# Mutating a minibinder against a DUF1857-domain-containing protein

The target is a DUF1857-domain-containing protein from Sordariomyceta, or possibly one domain of it.

Target sequence: MVIINVAYTTAINPPSASPHLNPKQIWAGLQHKVRHAEEFVKPIESCQVLKEEENTVTRQVKFAPGYSNTGKQLATEVCTEYEGVKVNFLQEDGSMIQNIVSEGENGELFLTYVFEWFRDDVKAGSEEEQKLKTQYAPMARMAVHGTLDTLRKMVQDGKIQ

Starting binder sequence: MSKEELKEAHEIVEEAKEQLEERGPKNPSDEMLKDFIEYFIEGYEVYVEWNKELEEKGENASPSDKGMNRFGAGMLEQEMDIVDEYLEEFRSQ

The two are predicted to dock like this:
Amino acid sequence: MVIINVAYTTAINPPSASPHLNPKQIWAGLQHKVRHAEEFVKPIESCQVLKEEENTVTRQVKFAPGYSNTGKQLATEVCTEYEGVKVNFLQEDGSMIQNIVSEGENGELFLTYVFEWFRDDVKAGSEEEQKLKTQYAPMARMAVHGTLDTLRKMVQDGKIQ
Amino acid sequence: MSKEELKEAHEIVEEAKEQLEERGPKNPSDEMLKDFIEYFIEGYEVYVEWNKELEEKGENASPSDKGMNRFGAGMLEQEMDIVDEYLEEFRSQ
Repeated sequence: MVIINVAYTTAINPPSASPHLNPKQIWAGLQHKVRHAEEFVKPIESCQVLKEEENTVTRQVKFAPGYSNTGKQLATEVCTEYEGVKVNFLQEDGSMIQNIVSEGENGELFLTYVFEWFRDDVKAGSEEEQKLKTQYAPMARMAVHGTLDTLRKMVQDGKIQ
Repeated sequence: MSKEELKEAHEIVEEAKEQLEERGPKNPSDEMLKDFIEYFIEGYEVYVEWNKELEEKGENASPSDKGMNRFGAGMLEQEMDIVDEYLEEFRSQ
């Protein structure tokens, strides 16, 4: 049993980015993603909030046929929001995804995604473990870039105020 | 990924490589898009090898491998849509 850890960070407002995203817009966008994941993640067909209590959102996502990471079409996730800082997405199998907004030394804003994938069928230190890290790394990058692309479009379209 | 989707991704990758060789970035936004295209190409190549391994394993491929590959394929398709929009802008100039 291993946990495959992959992470990727990119600047939220590189010089070429338009529009510029302020911290309030980023956070509102991440909260929107929690409740409307299908607008951000192509493999997700629909998203239904089952319960909201304090800073926790329990949601059920339905994967489009053939895209589920577990082979199950429906998955329940417990999302914990730490306002302005991060969202933790606890998966049914104990896997964890984190969306983290951070500030660098010069006040630049960064978005980091961390993925902690459980693989109970993989032995620690094996060649398979190393191969999985390579196979999973692009997904972290794609998720961060896809989120920022969607957020910029939402601000342009006036969907995030 | 279906065979049709993989073929489409391959065509986009080949065009993206050609554009990067011919033009390079002209301004800062082109530089960001160039990096994005290079990241897409890298991810595509990982998935080509991954799909090949799953075909070789056939029924011996674990359910977790198949599931993660399918989810990852969806993420690659999402990035492909973004890259295709970038290439369309290049074509219209």

Every complex described here is a computed model, and every binding outcome is a prediction rather than a measurement.

## Pro28Arg and Gly67Asn

The first parent, the design to beat, is the starting binder. Its Pro28, in helix 2, grazes target Ser16, while Gly67, in helix 3, brushes the target's Tyr67–Asn69 loop. For this binder, Pro28Arg with Gly67Asn is predicted to help binding, and the variant becomes the parent.

Arg28 rests against target Pro15, and Asn67 just reaches target Thr70. Replacing proline and glycine may steady the helices, but neither mutation can be credited alone.

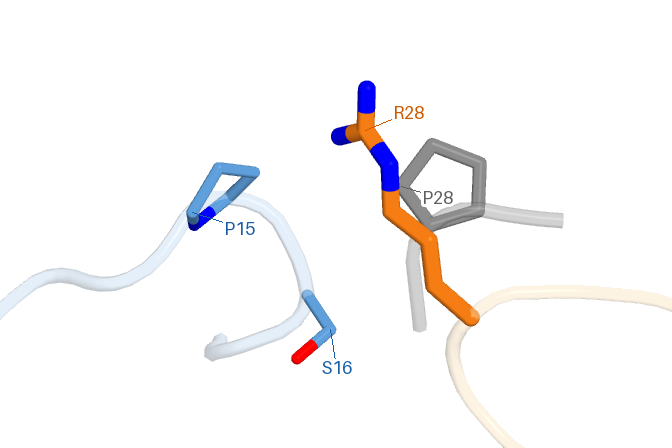
Pro28Arg beside target Pro15 and Ser16, with the old side chain gray, the new one orange and target residues blue. Only one of the repeated predictions is pictured each time, with dashes for its possible hydrogen bonds; some don't hold up in repeat predictions, and the text doesn't count them.

## Glu42Asp and Ser64Asn

Binder Glu42 touches target Pro138 and forms a salt bridge with Arg141, while Ser64 lies against target Arg119. With Glu42Asp and Ser64Asn in place, the modeled target is engaged far less well than by the parent.

Asp42 keeps the salt bridge but leaves Pro138, and Asn64 adds a hydrogen bond to target Asp121. Binder Glu49 also loses its salt bridge to target Lys131. These modest shifts do not readily explain so large a drop.

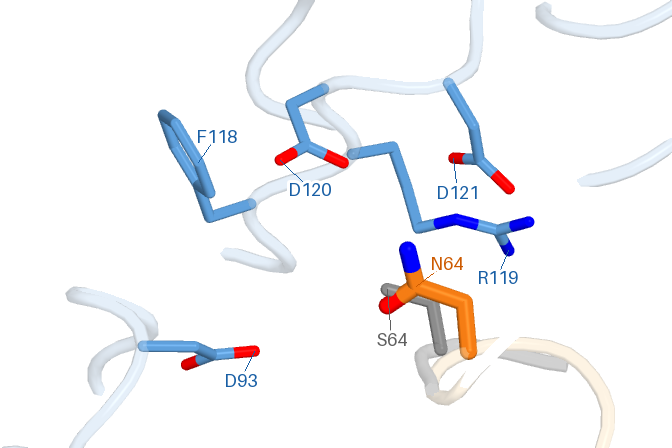
Ser64Asn near target Arg119, Asp120 and Asp121.

## Ala73Tyr and Met75Val

In helix 3, Ala73 skims target Tyr67, and Met75 nestles against target Met139, Met142 and Ala143. As long as Ala73Tyr and Met75Val are included, the binder is expected to underperform the parent by a wide margin.

Tyr73 reaches target Pro43 and Tyr67, but Val75 loses Met139. Short, branched valine probably fills this hydrophobic patch poorly, though the bulky tyrosine could also be responsible.

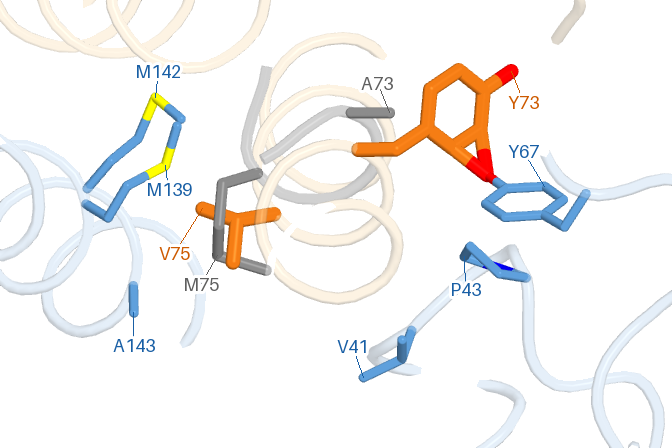
Met75Val and Ala73Tyr among target Pro43, Tyr67, Met139, Met142 and Ala143.

## Arg28Gly and Arg70Met

Binder Arg28 touches target Pro15. Arg70 stretches across target Pro43, Phe63, Tyr67 and Gly71 and hydrogen-bonds to the Lys72 backbone. Applied to this binder, Arg28Gly with Arg70Met is predicted to be beneficial for binding, and both mutations are carried forward.

Gly28 hardly meets the target, and Met70 settles on target Gly66 and Tyr67. Binder Tyr39 also gains a hydrogen bond to target His145. Methionine may suit the partly aromatic surface because it has no charge to bury, although its effect is not isolated.

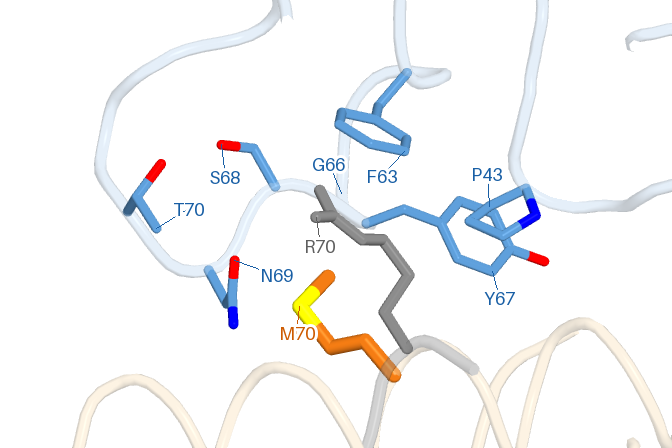
Arg70Met near target Pro43, Phe63, Gly66 and Tyr67.

## Glu38Lys and Glu77Ser

Binder Glu38 sits at the fringe of target Arg141. Glu77 forms a salt bridge with target Lys42 and a hydrogen bond with Tyr67. For this binder, Glu38Lys with Glu77Ser strongly hinders predicted binding.

Lys38 finds no lasting partner, and Ser77 touches target Lys42 and Pro43 without either polar bond. Both mutations remove negative charge near basic target residues, a plausible cause of the loss.

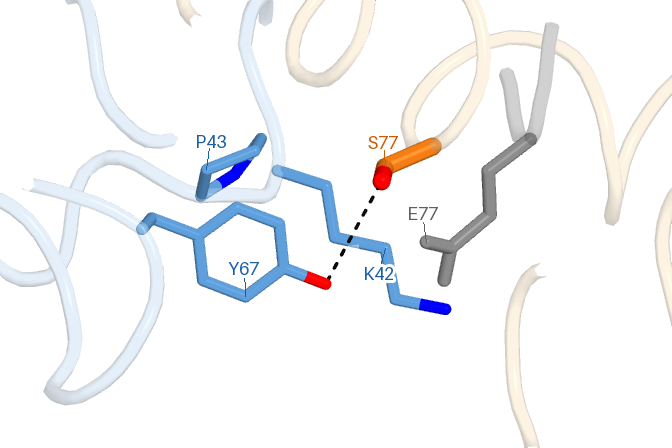
Glu77Ser beside target Lys42, Pro43 and Tyr67.

## Glu42Leu and Glu79Leu

Binder Glu42 pairs with target Arg141, and Glu79 leans on target Met142. With Glu42Leu and Glu79Leu in place, the target is predicted to be engaged about as well as by the parent, which is retained.

Leu42 only brushes Pro138 and Arg141, while Leu79 keeps the Met142 contact. The salt bridge appears dispensable, unless leucine at 79 offsets its loss.

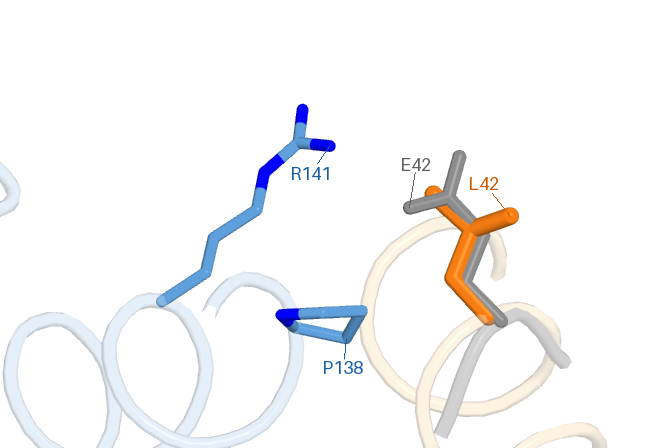
Glu42Leu near target Pro138 and Arg141.

## Phe36Arg and Val46His

In helix 2, Phe36 lies against target His145 and Asp149, and Val46 against target Gln135, Pro138 and Met139. With Phe36Arg and Val46His included, the binder is expected to fall far short of the parent.

Arg36 gains a salt bridge to Asp149 but leaves His145. His46 contacts target Thr134 and Pro138, giving up Gln135 and Met139. A larger, polar ring may fit valine's site badly, though either mutation could account for the drop.

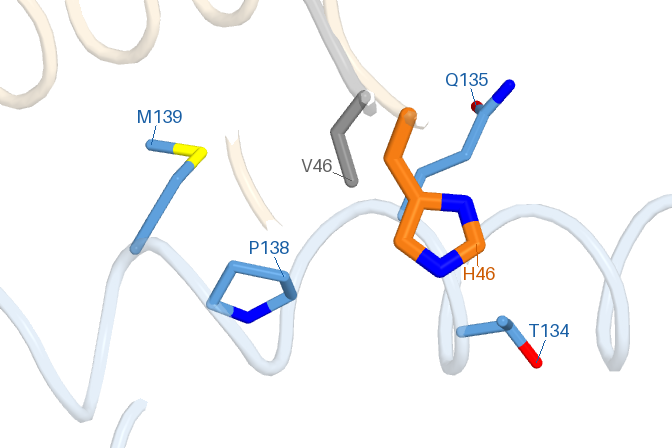
Val46His among target Thr134, Gln135, Pro138 and Met139.

## Phe36His and Ser64Gln

The parent's Phe36 contacts target His145 and Asp149, and its Ser64 contacts target Arg119. Applied to this binder, Phe36His with Ser64Gln is predicted to benefit binding, and the variant becomes the parent.

His36 only grazes His145, so close packing here seems unnecessary. Gln64 stays against Arg119 and adds a hydrogen bond to target Asp120, while binder Met75 picks up target Pro43. Glutamine's reach may let it bond without straining the fit, but the two mutations share the credit.

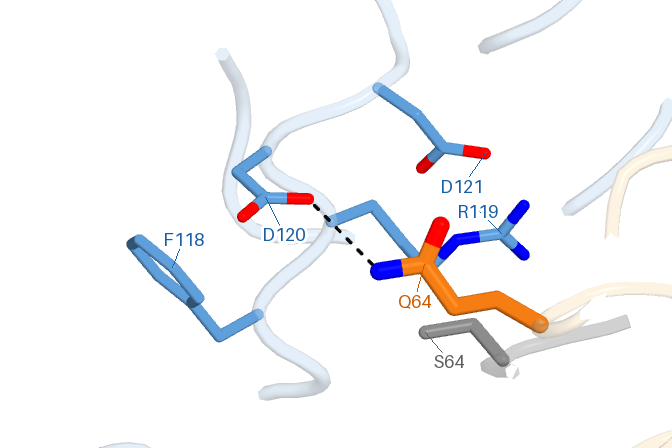
Ser64Gln beside target Arg119, Asp120 and Asp121.

## Trp50Val and Glu79Asp

Binder Trp50 covers target Leu132, Gln135 and Tyr136 and hydrogen-bonds to Gln135, while Glu79 touches target Met142. For this binder, Trp50Val with Glu79Asp is roughly binding-neutral in the model, so the parent stays.

Val50 retains only Gln135, and Asp79 still meets Met142. A new hydrogen bond from binder Glu49 to Gln135 may partly compensate for the missing ring.

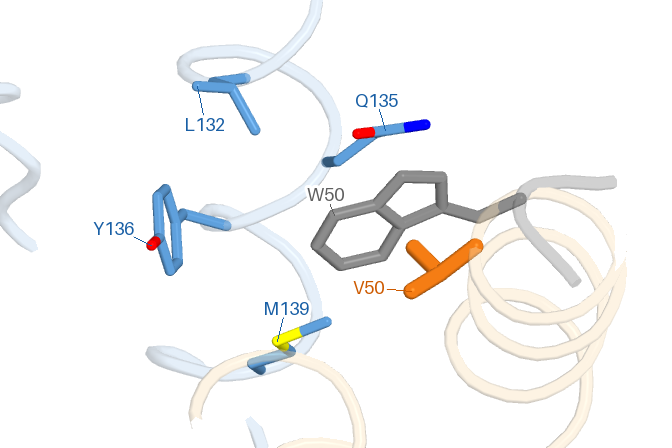
Trp50Val near target Leu132, Gln135 and Tyr136.

## Met32Gln and Glu42Phe

Binder Met32 rests on target Ser16 and Ala17, and Glu42 makes its salt bridge to target Arg141. With Met32Gln and Glu42Phe in place, predicted engagement of the target matches the parent's closely, and neither is adopted.

Gln32 hydrogen-bonds to Ser16 and keeps Ala17, while Phe42 trades the salt bridge for contact with target Pro138. As with leucine, position 42 appears able to do without its charge.

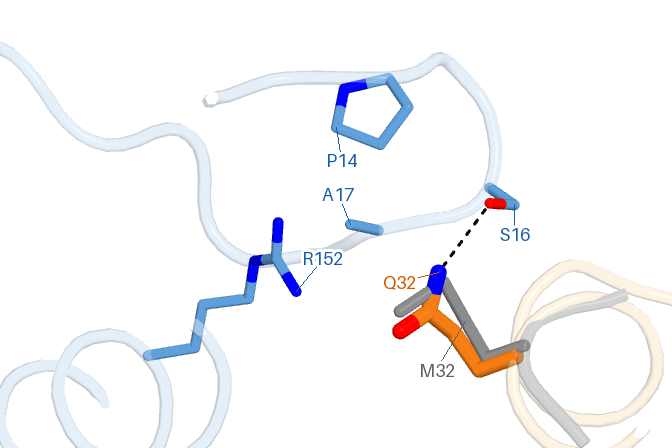
Met32Gln beside target Ser16 and Ala17.

## Gly28Gln and Gln78Leu

Binder Gly28 lies just within reach of target Ser16. Gln78 runs along target Lys42 and hydrogen-bonds to its backbone. As long as Gly28Gln and Gln78Leu are included, the binder is predicted to underperform the parent.

Gln28 touches Ser16 and bonds to the backbone of target Pro15. Leu78 contacts target Lys42 and Gly146 but cannot make a side-chain hydrogen bond. Leaving the Lys42 backbone without that partner may cost more than the new contacts return.

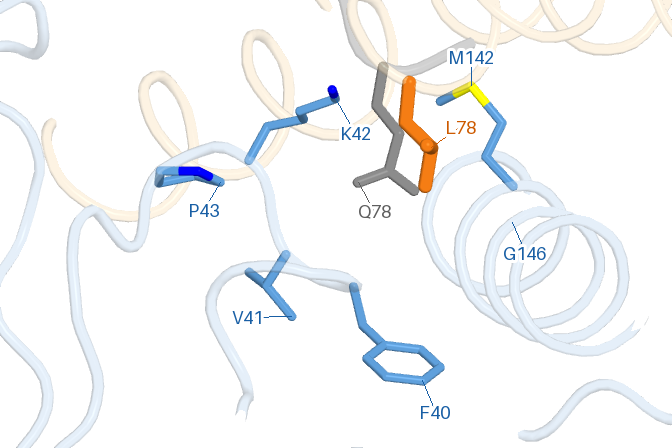
Gln78Leu near target Lys42, Met142 and Gly146.

## Tyr39Glu and Glu79Ile

Binder Tyr39 lies across target Arg141 and His145, hydrogen-bonding to the histidine, and Glu79 contacts target Met142. Applied to this binder, Tyr39Glu with Glu79Ile is predicted to be detrimental to binding.

Glu39 preserves those contacts and adds a bond to the Met142 backbone, while Ile79 stays on Met142. The contacts alone do not explain the decline. Losing the aromatic ring or placing branched isoleucine in a helix might contribute.

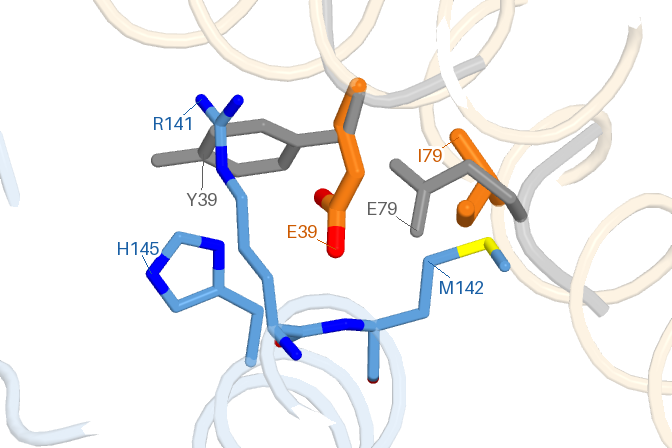
Tyr39Glu and Glu79Ile near target Arg141, Met142 and His145.

## Gln64Asn and Glu85Ile

Binder Gln64 touches target Arg119 and bonds to Asp120. Glu85 forms a salt bridge with target Lys153, close to the similarly charged Asp149. For this binder, Gln64Asn with Glu85Ile is expected to hinder binding.

Asn64 bonds to target Asp121 instead, and Ile85 makes no stable contact. Binder Asp65 also loses its salt bridge to Arg119, and Met68 leaves target Trp117 and Tyr136. Both Asn64 variants fare poorly, suggesting that the shorter amide fits less well, though each carries another mutation.

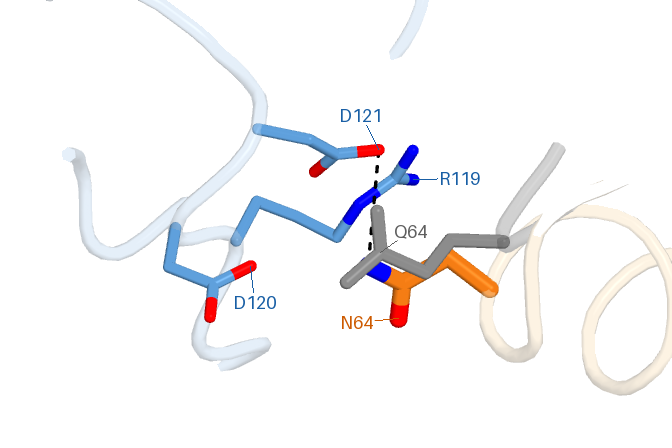
Gln64Asn beside target Arg119, Asp120 and Asp121.

## Met1Tyr and Asp65Pro

The backbone of binder Met1 hydrogen-bonds to target Tyr67. Asp65 pairs with target Arg119 while sitting near the acidic Glu128. With Met1Tyr and Asp65Pro in place, the modeled target is engaged less well than by the parent.

Tyr1 only skims Tyr67. Pro65 meets target Trp117 and Tyr136 but gives up the salt bridge, and binder Met68 loses Tyr136. The missing polar bonds probably matter, and proline may also disturb helix 3.

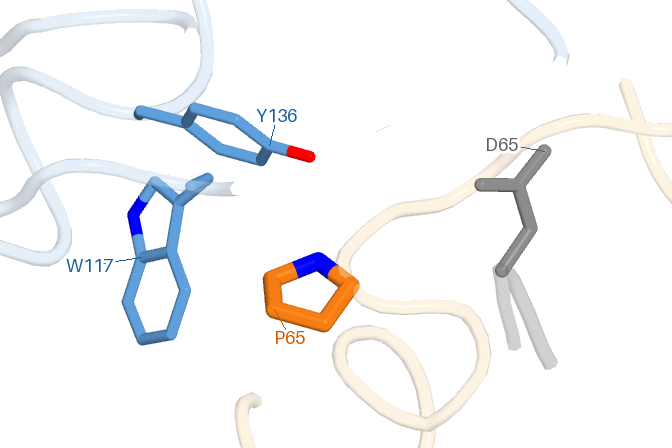
Asp65Pro near target Trp117 and Tyr136, with the old binder laid onto the new pose.

## Asn67Gly and Glu85Asp

Binder Asn67 now contacts target Asn69 and Thr70, bonding to the Thr70 backbone, and Glu85 pairs with target Lys153. With Asn67Gly and Glu85Asp included, the binder is expected to track the parent closely, and the parent is kept.

Gly67 loses steady contact with the loop, while Asp85 preserves the salt bridge. Asn67 therefore seems inessential in this background, despite arriving in an improved variant.

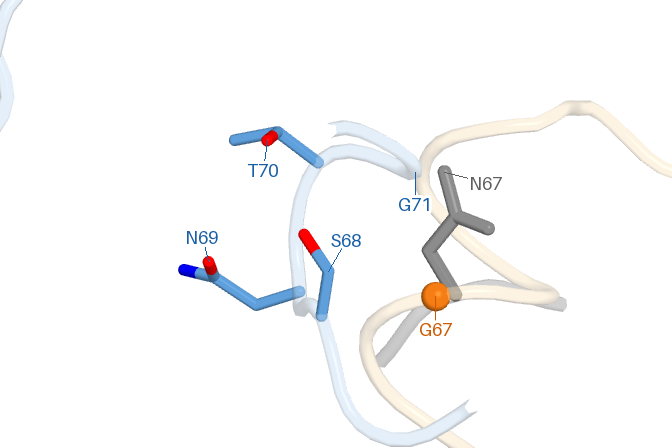
Asn67Gly beside target Asn69 and Thr70.

## Met70Phe and Glu79Arg

Binder Met70 rests on target Tyr67, and Glu79 on target Met142. Applied to this binder, Met70Phe with Glu79Arg is predicted to be highly detrimental to binding.

Phe70 spreads over target Gly66, Tyr67 and Asn69. Arg79 bonds to the Met142 backbone and forms a salt bridge with target Asp149. These gains leave the result unexplained, though a rigid ring against the loop or a partly buried positive charge could be costly.

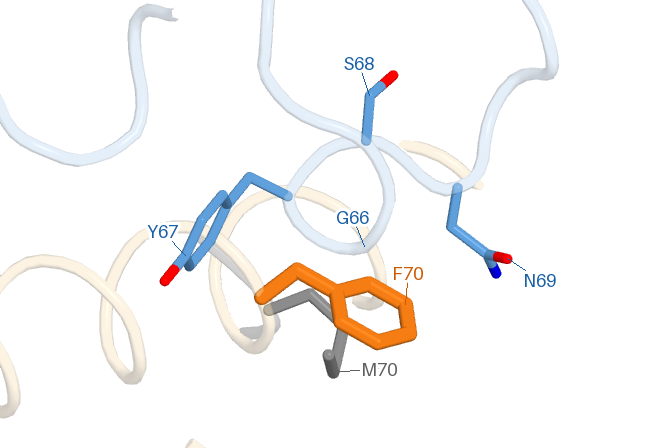
Met70Phe near target Gly66, Tyr67 and Asn69.

## Tyr39Leu and Gln78Tyr

Binder Tyr39 contacts target Arg141 and bonds to His145, while Gln78 bonds to the backbone of target Lys42. For this binder, Tyr39Leu with Gln78Tyr hinders predicted binding.

Leu39 touches target Arg141, Met142 and His145 without the hydrogen bond. Tyr78 bonds to target Thr150 and the Gly146 backbone instead of Lys42. As with Leu78, the Lys42 bond is lost and binder Met75 leaves target Pro43, so tyrosine may be a poor substitute, although Leu39 could share the blame.

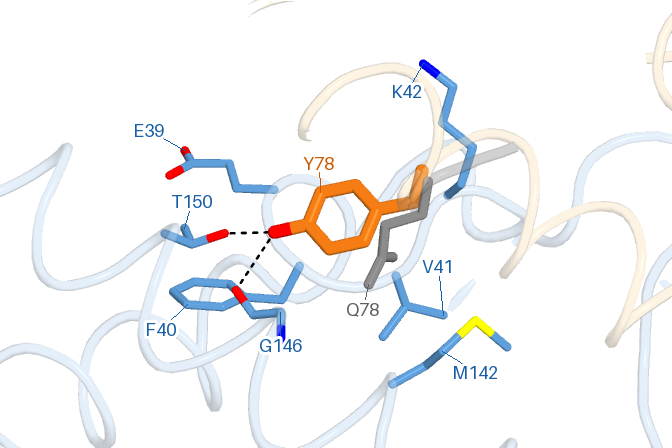
Gln78Tyr near target Lys42, Gly146 and Thr150.

## What the predictions favor

The best design is the variant that introduced Phe36His and Ser64Gln. It also carries Pro28Gly, Gly67Asn and Arg70Met, has a confidently modeled interface, and is predicted to bind far better than the starting binder.

Final binder sequence: MSKEELKEAHEIVEEAKEQLEERGPKNGSDEMLKDHIEYFIEGYEVYVEWNKELEEKGENASPQDKNMNMFGAGMLEQEMDIVDEYLEEFRSQ

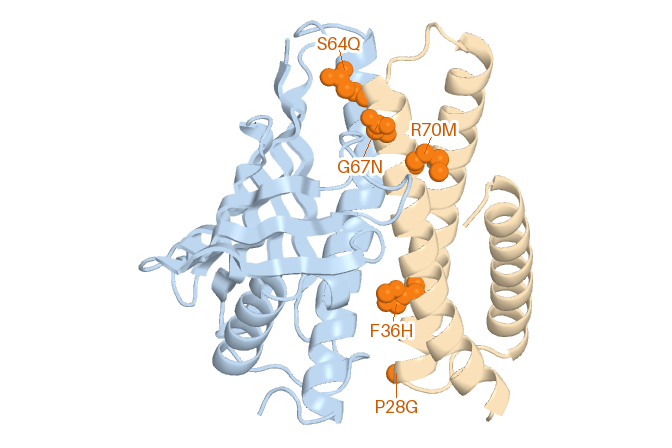
The final complex, with the target pale blue, the binder pale orange and side chains that differ from the start as orange spheres.

Because the mutations come in pairs, preferences at single positions remain inferences. The predictions favor a nonpolar center on helix 3, with Met75 against target Pro43, Met142 and Ala143, and flexible Met70 against target Tyr67. Binder Met68 and Phe71 also contribute contacts there but are never mutated. On helix 2, the models favor compact Val46 at target Pro138 and aromatic Tyr39 at target Arg141 and His145.

Around this center, the target appears to want well-placed polar groups: Gln64 reaching its Asp120, Gln78 bonding to its Lys42 backbone, and acids at binder positions 65, 77 and 85 facing its Arg119, Lys42 and Lys153. Binder positions 32, 42, 50 and 67 look more forgiving, and 79 accepts leucine or aspartate.

The predictions argue against removing the acids at 65 and 77, shrinking Met75, shortening Gln64 to asparagine, or placing large rings at 46, 70, 73 or 78. Both variants that aim an arginine at target Asp149 fare far worse, so an added salt bridge is not enough to justify a mutation.